# Reading a minibinder's interface with an SRPBCC protein

The starting design is a 64-residue minibinder with three helices, modelled against an SRPBCC domain-containing protein from Pseudomonadota. Nothing here has been assayed: every structure and every effect on binding is a computed prediction.

Target sequence: MARMIETAVLIQAVPSRVWSVLMAFDAYPSWNPFIRSIAGEKRVGGKLEVVIALPGGKPQTFRPVVTEFVPERRFCWRGSLPIPGLFTGEHRFVLSAEGANTRFTQSEAFSGLLVPFVGGILVATERGFGAMNAELKAQVENR

Starting design: MTDAEKQKLAYAQFREYVSLRSDIYTQDDVRDFNSFVNILFENKASRAVDVLIAVLKSEIRKMQ

In silico complex, binder last:
Amino acid sequence: MARMIETAVLIQAVPSRVWSVLMAFDAYPSWNPFIRSIAGEKRVGGKLEVVIALPGGKPQTFRPVVTEFVPERRFCWRGSLPIPGLFTGEHRFVLSAEGANTRFTQSEAFSGLLVPFVGGILVATERGFGAMNAELKAQVENR
Amino acid sequence: MTDAEKQKLAYAQFREYVSLRSDIYTQDDVRDFNSFVNILFENKASRAVDVLIAVLKSEIRKMQ
């Protein structure tokens, strides 16, 4: 069973500028309402430590593994519950150039046995993406 | 069973599961699992918790 959520925002800056903000992990606590902090290895197979707060929720820590890292274009990671097939999330940042601007797409593919039972969490996650997207846009455009 | 009792049960069952597979799983796996359970309860995903508990019982039984 699989579900996907996808959000996007148009940012009035070139991909390299958006990427530089996304890669400044130390600054996330100052602007990001969803990913409250992020640390780890910026390479495929690298381990991350990510602190996520869903809207109205407490911060929770996860330790996903990077699955894709293409500078100025794609940054993706995967996290799973330890029991195989139970619940997996594949999180993606995608930058697409649109003239002098960047379309930032944030998505997650959810798979596993629990997916039919966590629809409210998927909705909350989508709202969290939207909040992050707006703050990223502001962060990039107000520099 | 109350939601608080289910939450405690889910934590305890996963600790038991990890203890039976300490060759595979670490304390970080326990912490990540607990983070996920916290999100389930904060978002009132009671049926997901029921499924999780049932799966854990089944997995533990397979090891014994």

The binder's second helix lies along a target strand. Its Asp28 and Asp32 form salt bridges with target Arg63, while its Ser35, Asn38 and Glu42 add hydrogen bonds and its Phe36 and Ile39 meet hydrophobic side chains. The third helix rests against target Ile83, Leu86, Leu113, Leu114 and Phe117. The first helix and the loop after it touch target Pro82 and Ile83.

Each candidate makes replacements in the template, the best design so far, and is compared with it.

## 1. T26D+E42D

Problem: Is T26D+E42D harmful or helpful to the complex?

Solution: Harmful, the prediction says, so the template stays. Binder loop position 26 has no lasting target contact before or after. In the second helix, the shorter Asp42 keeps the hydrogen bond to target Lys58's backbone but leans on target Gly57 instead of Lys58. Either replacement could be responsible.

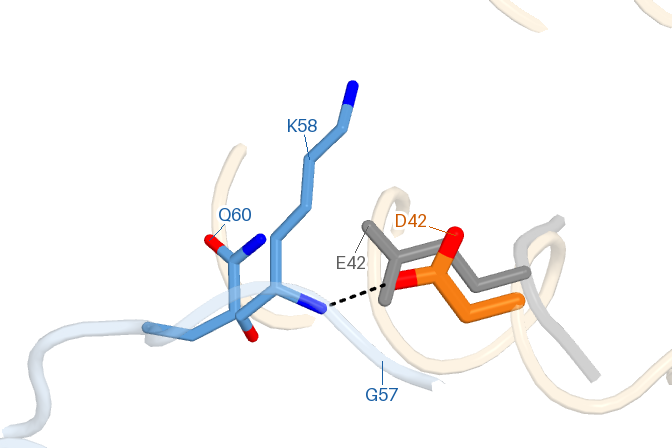
E42D beside target Gly57, Lys58 and Gln60, with the old side chain gray, the new one orange and target residues blue. Here and below, any dashes link polar atoms that lie close in one sampled model; the description keeps to bonds found in a majority of the models.

## 2. A48I

Problem: Frankly, is A48I bad news for binding?

Solution: Yes, predicted binding suffers badly. In the third helix, Ala48 sits against target Phe117. Isoleucine also reaches target Leu114, but binder Val51 loses target Leu113, Leu114 and Phe117. The bulkier, branched side chain probably props the helix away from this patch.

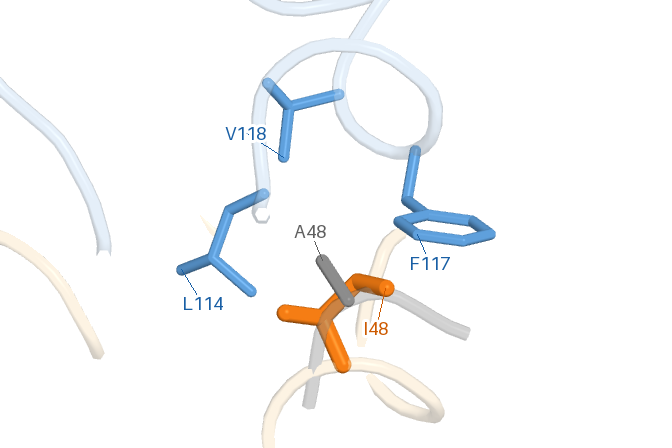
A48I beside target Leu114, Phe117 and Val118.

## 3. N43W

Problem: Does N43W weaken binding?

Solution: No, it strengthens predicted binding and enters the template. Near the end of the second helix, Asn43 touches only target Ile121. Tryptophan adds target Leu54, Gly57 and Ala124, suggesting that a longer reach covers this mostly nonpolar patch better. Elsewhere, binder Arg31 and Glu42 gain contacts, while binder Glu59 loosens from target Ile83.

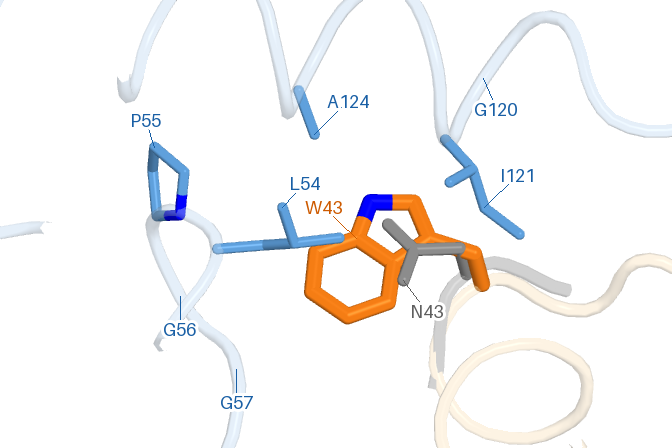
N43W beside target Leu54, Gly57, Ile121 and Ala124.

## 4. D32Y+F36M+E42L

Problem: How does D32Y+F36M+E42L compare with the template?

Solution: It probably underperforms by a wide margin. The candidate cannot be placed reliably on the target, so its contacts are unknown. The second helix gives up Asp32's charge beside target Arg63, Phe36's ring among target Leu81, Phe87 and Leu114, and Glu42's hydrogen bond to target Lys58. These losses cannot be weighed separately.

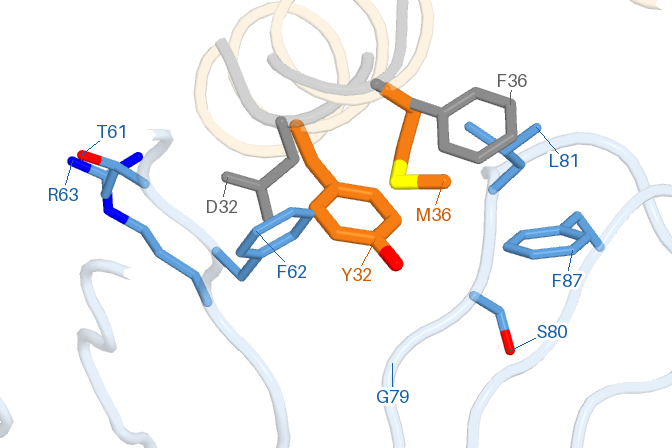
D32Y+F36M with target Phe62, Arg63, Leu81 and Phe87.

## 5. Y25H

Problem: Does Y25H harm or help the complex?

Solution: Neither; it is modelled as roughly neutral and is not kept. Binder loop residue Tyr25 touches target Pro82 and hydrogen-bonds to its backbone, whereas histidine makes no persistent contact. Binder Tyr17 picks up a bond to that same backbone, which may compensate.

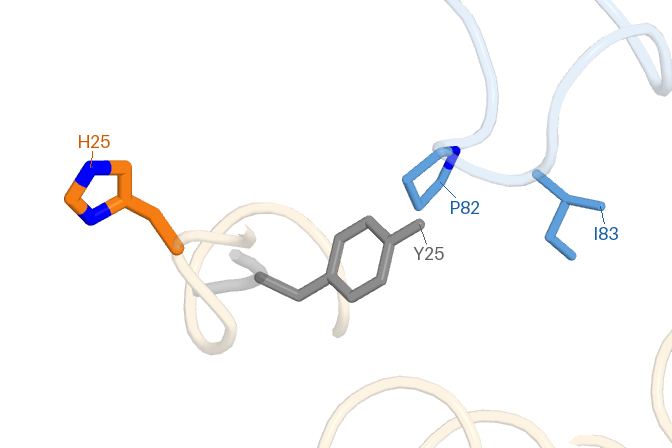
Y25H beside target Pro82 and Ile83.

## 6. D32W+E59L

Problem: Is D32W+E59L bad news for binding?

Solution: Yes, binding is expected to suffer. Binder Trp32 keeps target Phe62 and reaches target Gly79, Ser80 and Leu81, bonding to Ser80's backbone, but forfeits aspartate's salt bridge and backbone hydrogen bond with target Arg63. In the third helix, Leu59 settles on target Ile83 as binder Tyr17 and Val55 leave it. The lost polar pairing is a plausible cause, though it is not isolated here.

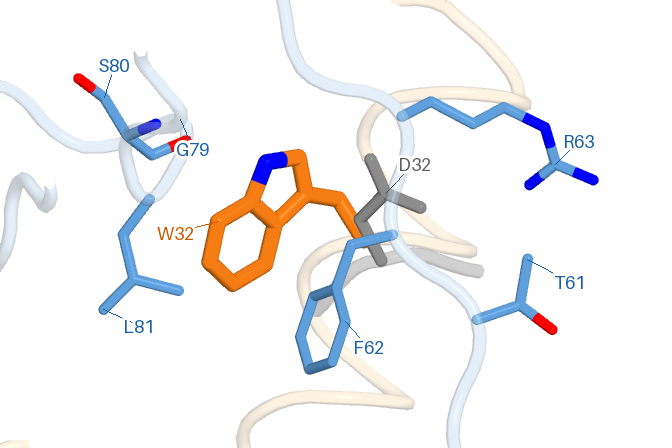
D32W beside target Phe62, Arg63, Ser80 and Leu81.

## 7. D29I+R31A

Problem: Does D29I+R31A weaken binding?

Solution: No, computed binding strengthens, and both replacements enter the template. In the second helix, Asp29 rests on target Pro82 and Arg31 on target Arg63; their successors only graze those partners. Binder Ile24 takes over from Tyr25 at target Pro82. These mostly thinner contacts do not explain the gain.

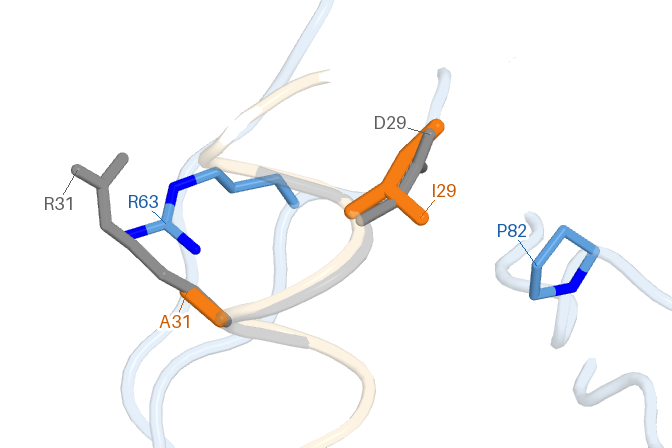
D29I+R31A beside target Arg63 and Pro82.

## 8. A10L+A31R+F33A

Problem: How does A10L+A31R+F33A fare against the template?

Solution: It probably outperforms the template, and takes its place. Position 10, in the first helix, has no regular target contact either way. The restored binder Arg31 puts a like charge near target Arg63, and binder position 33 only brushes the target with either side chain.

Elsewhere, binder Phe14 gains target Leu81, and binder Tyr17 and Val18 gain target Pro82, while binder Ile24 and Val55 lose contacts. Repacking within the binder may bring the first helix closer, but no single replacement can be credited.

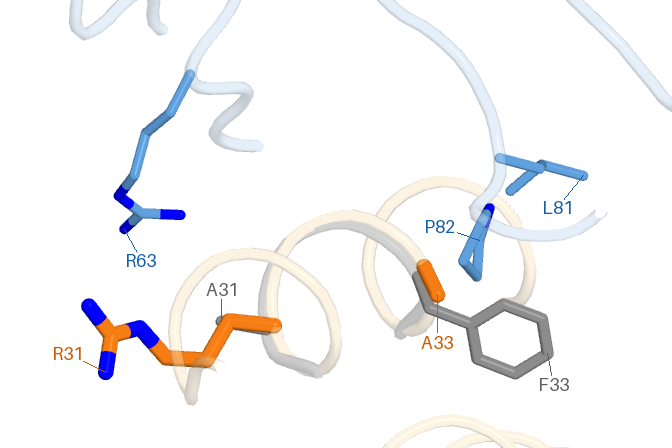
A31R+F33A beside target Arg63, Leu81 and Pro82.

## 9. R31L+E42D

Problem: Is R31L+E42D harmful or helpful to the complex?

Solution: Neither; the prediction is roughly neutral, and the template stays. Binder Leu31 lies against target Arg63 without the like charge. Binder Asp42 keeps the bond to target Lys58's backbone but loses glutamate's packing against target Gly57 and Lys58. The effects may cancel, or both may be small.

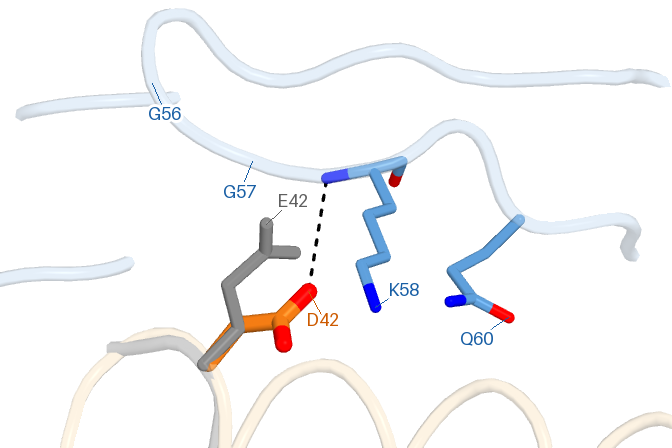
E42D beside target Gly57, Lys58 and Gln60.

## 10. W43F+V51I

Problem: Honestly, is W43F+V51I bad news for binding?

Solution: No, the predicted news is neutral, and neither replacement is kept. Binder Phe43 covers target Leu54, Ile121 and Ala124 as tryptophan does, trading target Pro55 for Gly57. In the third helix, Ile51 meets target Leu114 and Phe117 just as valine does. Similar chemistry seems to do similar work.

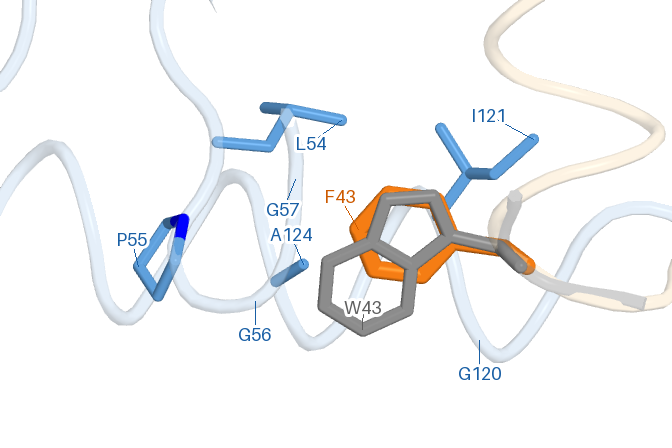
W43F beside target Leu54, Gly57, Ile121 and Ala124.

## 11. M63L

Problem: Does M63L weaken binding?

Solution: No, modelled binding looks unaffected, and the template stays. At this end of the third helix, neither methionine nor leucine holds a contact with the target.

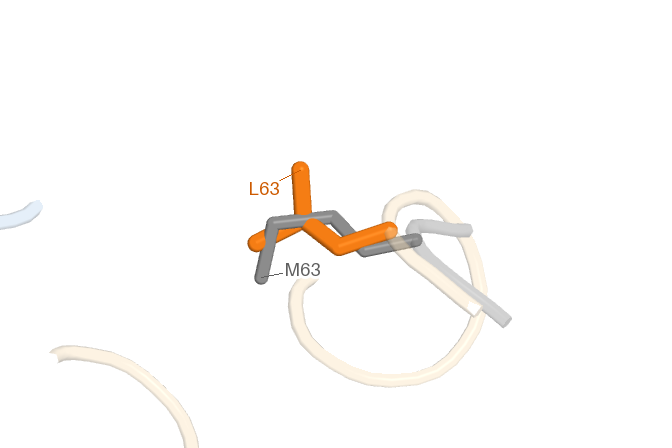
M63L, with no target residue close enough to be drawn.

## 12. I29D+W43E

Problem: How does I29D+W43E measure up to the template?

Solution: It probably does better, and becomes the template. The restored binder Asp29 only skims target Pro82, where isoleucine sits closely, and binder Tyr25 returns to that proline and hydrogen-bonds to target Ile83's backbone. Binder Glu43 loses target Pro55 and Ala124 but retains Leu54 and Ile121, perhaps through the nonpolar stem of its side chain. A ring thus seems unnecessary there, although either replacement could supply the gain.

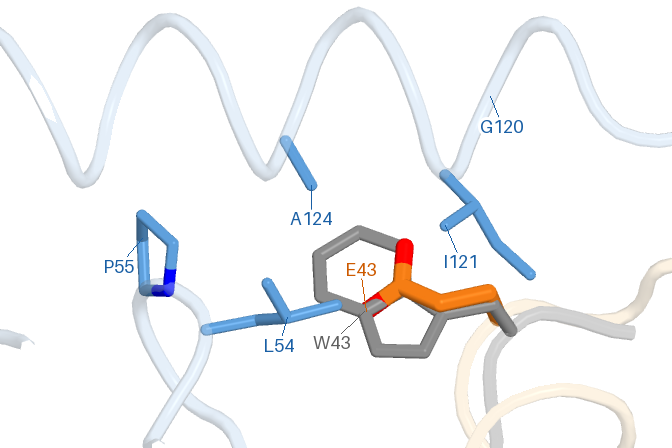
W43E beside target Leu54, Pro55, Ile121 and Ala124.

## 13. D28W+N38Q

Problem: Does D28W+N38Q harm or help the complex?

Solution: It is predicted to harm it. In the second helix, Trp28 abandons aspartate's salt bridge with target Arg63 and lies against target Ser80, Leu81 and Pro82. Binder Gln38 preserves asparagine's hydrogen bond and packing with target Gln60. That makes the lost bridge the likelier cause, though unproven.

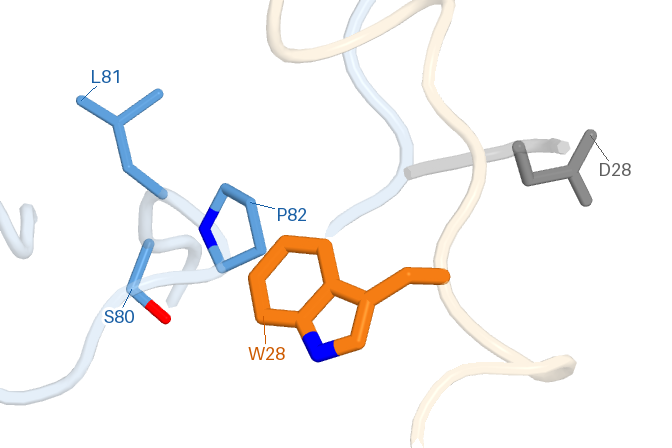
D28W beside target Ser80, Leu81 and Pro82, with the old binder laid onto the new pose.

## 14. D32K

Problem: Is D32K bad news for binding?

Solution: Yes, computed binding suffers. Binder Lys32 still touches target Arg63, but aspartate's salt bridge, backbone hydrogen bond and contact with target Phe62 are gone. Binder Phe14 also loses target Leu81. Lysine, like the tyrosine and tryptophan tried here, cannot pair a negative charge with the arginine, which suggests that the carboxylate matters.

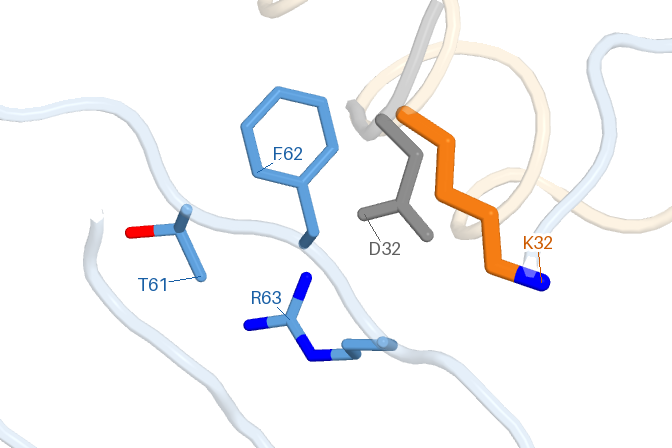
D32K beside target Thr61, Phe62 and Arg63.

## 15. Y17I+N38I

Problem: Does Y17I+N38I weaken binding?

Solution: No, predicted binding looks about the same, and the template stays. In the first helix, Ile17 keeps target Ile83 but lets go of Pro82. Binder Ile38 still touches target Gln60 without asparagine's hydrogen bond. That bond appears dispensable here, although a new contact between binder Leu52 and target Leu114 may offset losses.

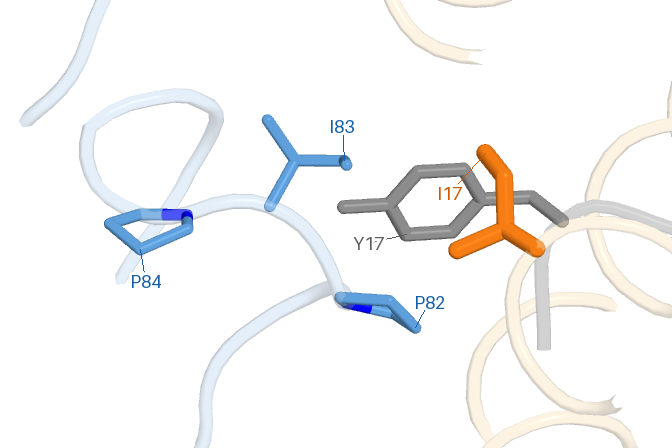
Y17I beside target Pro82, Ile83 and Pro84.

## 16. I39W+V55W

Problem: How does I39W+V55W compare with the template?

Solution: It probably falls far short. Binder Trp39 keeps target Gln60, Phe62 and Ile121 and adds target Ile52 and Leu54. In the third helix, Trp55 presses on target Ile83 and Leu113, which valine hardly reaches. Binder Tyr25 loses its bond to the target backbone. The added contacts do not explain the drop, though the large rings may strain the fit.

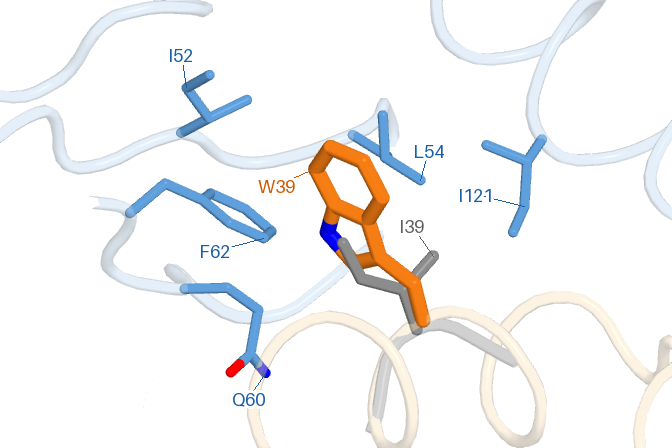
I39W beside target Ile52, Leu54, Gln60, Phe62 and Ile121.

## What this target wants

The best design is candidate 12, predicted to be far better than the start, with a confidently modelled interface. Because binder positions 29 and 31 return to their original residues, its net change is A10L+F33A+N43E.

Final design: MTDAEKQKLLYAQFREYVSLRSDIYTQDDVRDANSFVNILFEEKASRAVDVLIAVLKSEIRKMQ

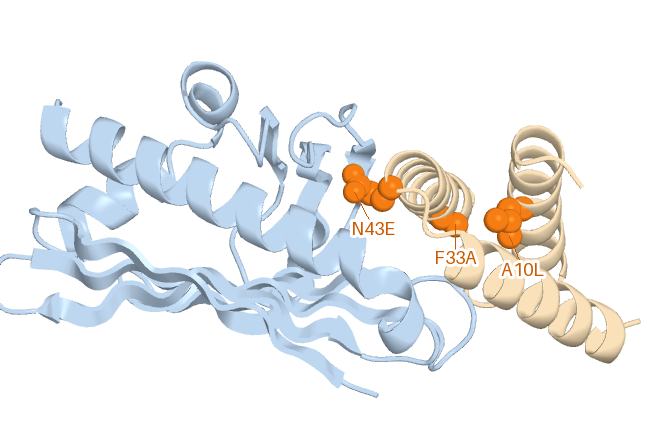
The whole final complex, with the target pale blue, the binder pale orange and the side chains that differ from the start as orange spheres.

The predictions favor aspartates facing target Arg63, most clearly at binder position 32 and probably at 28. The best designs also keep binder Ser35 bonded to target Thr61's backbone, and a hydrophobic center of binder Phe36 and Ile39. On the third helix, the predictions favor a small residue at 48 against target Phe117, with valine or isoleucine at 51.

Binder position 43 appears to need enough length to reach target Leu54 as well as Ile121, which tryptophan, phenylalanine and glutamate all have. Binder Leu10 and Ala33 accompany a favored arrangement in which the first helix's Phe14, Tyr17 and Val18 cover the target loop from Leu81 to Ile83.

The predictions argue against isoleucine's bulk at binder position 48, a positive or aromatic side chain at 32, and paired tryptophans at 39 and 55. Touching more of this target does not by itself improve predicted binding.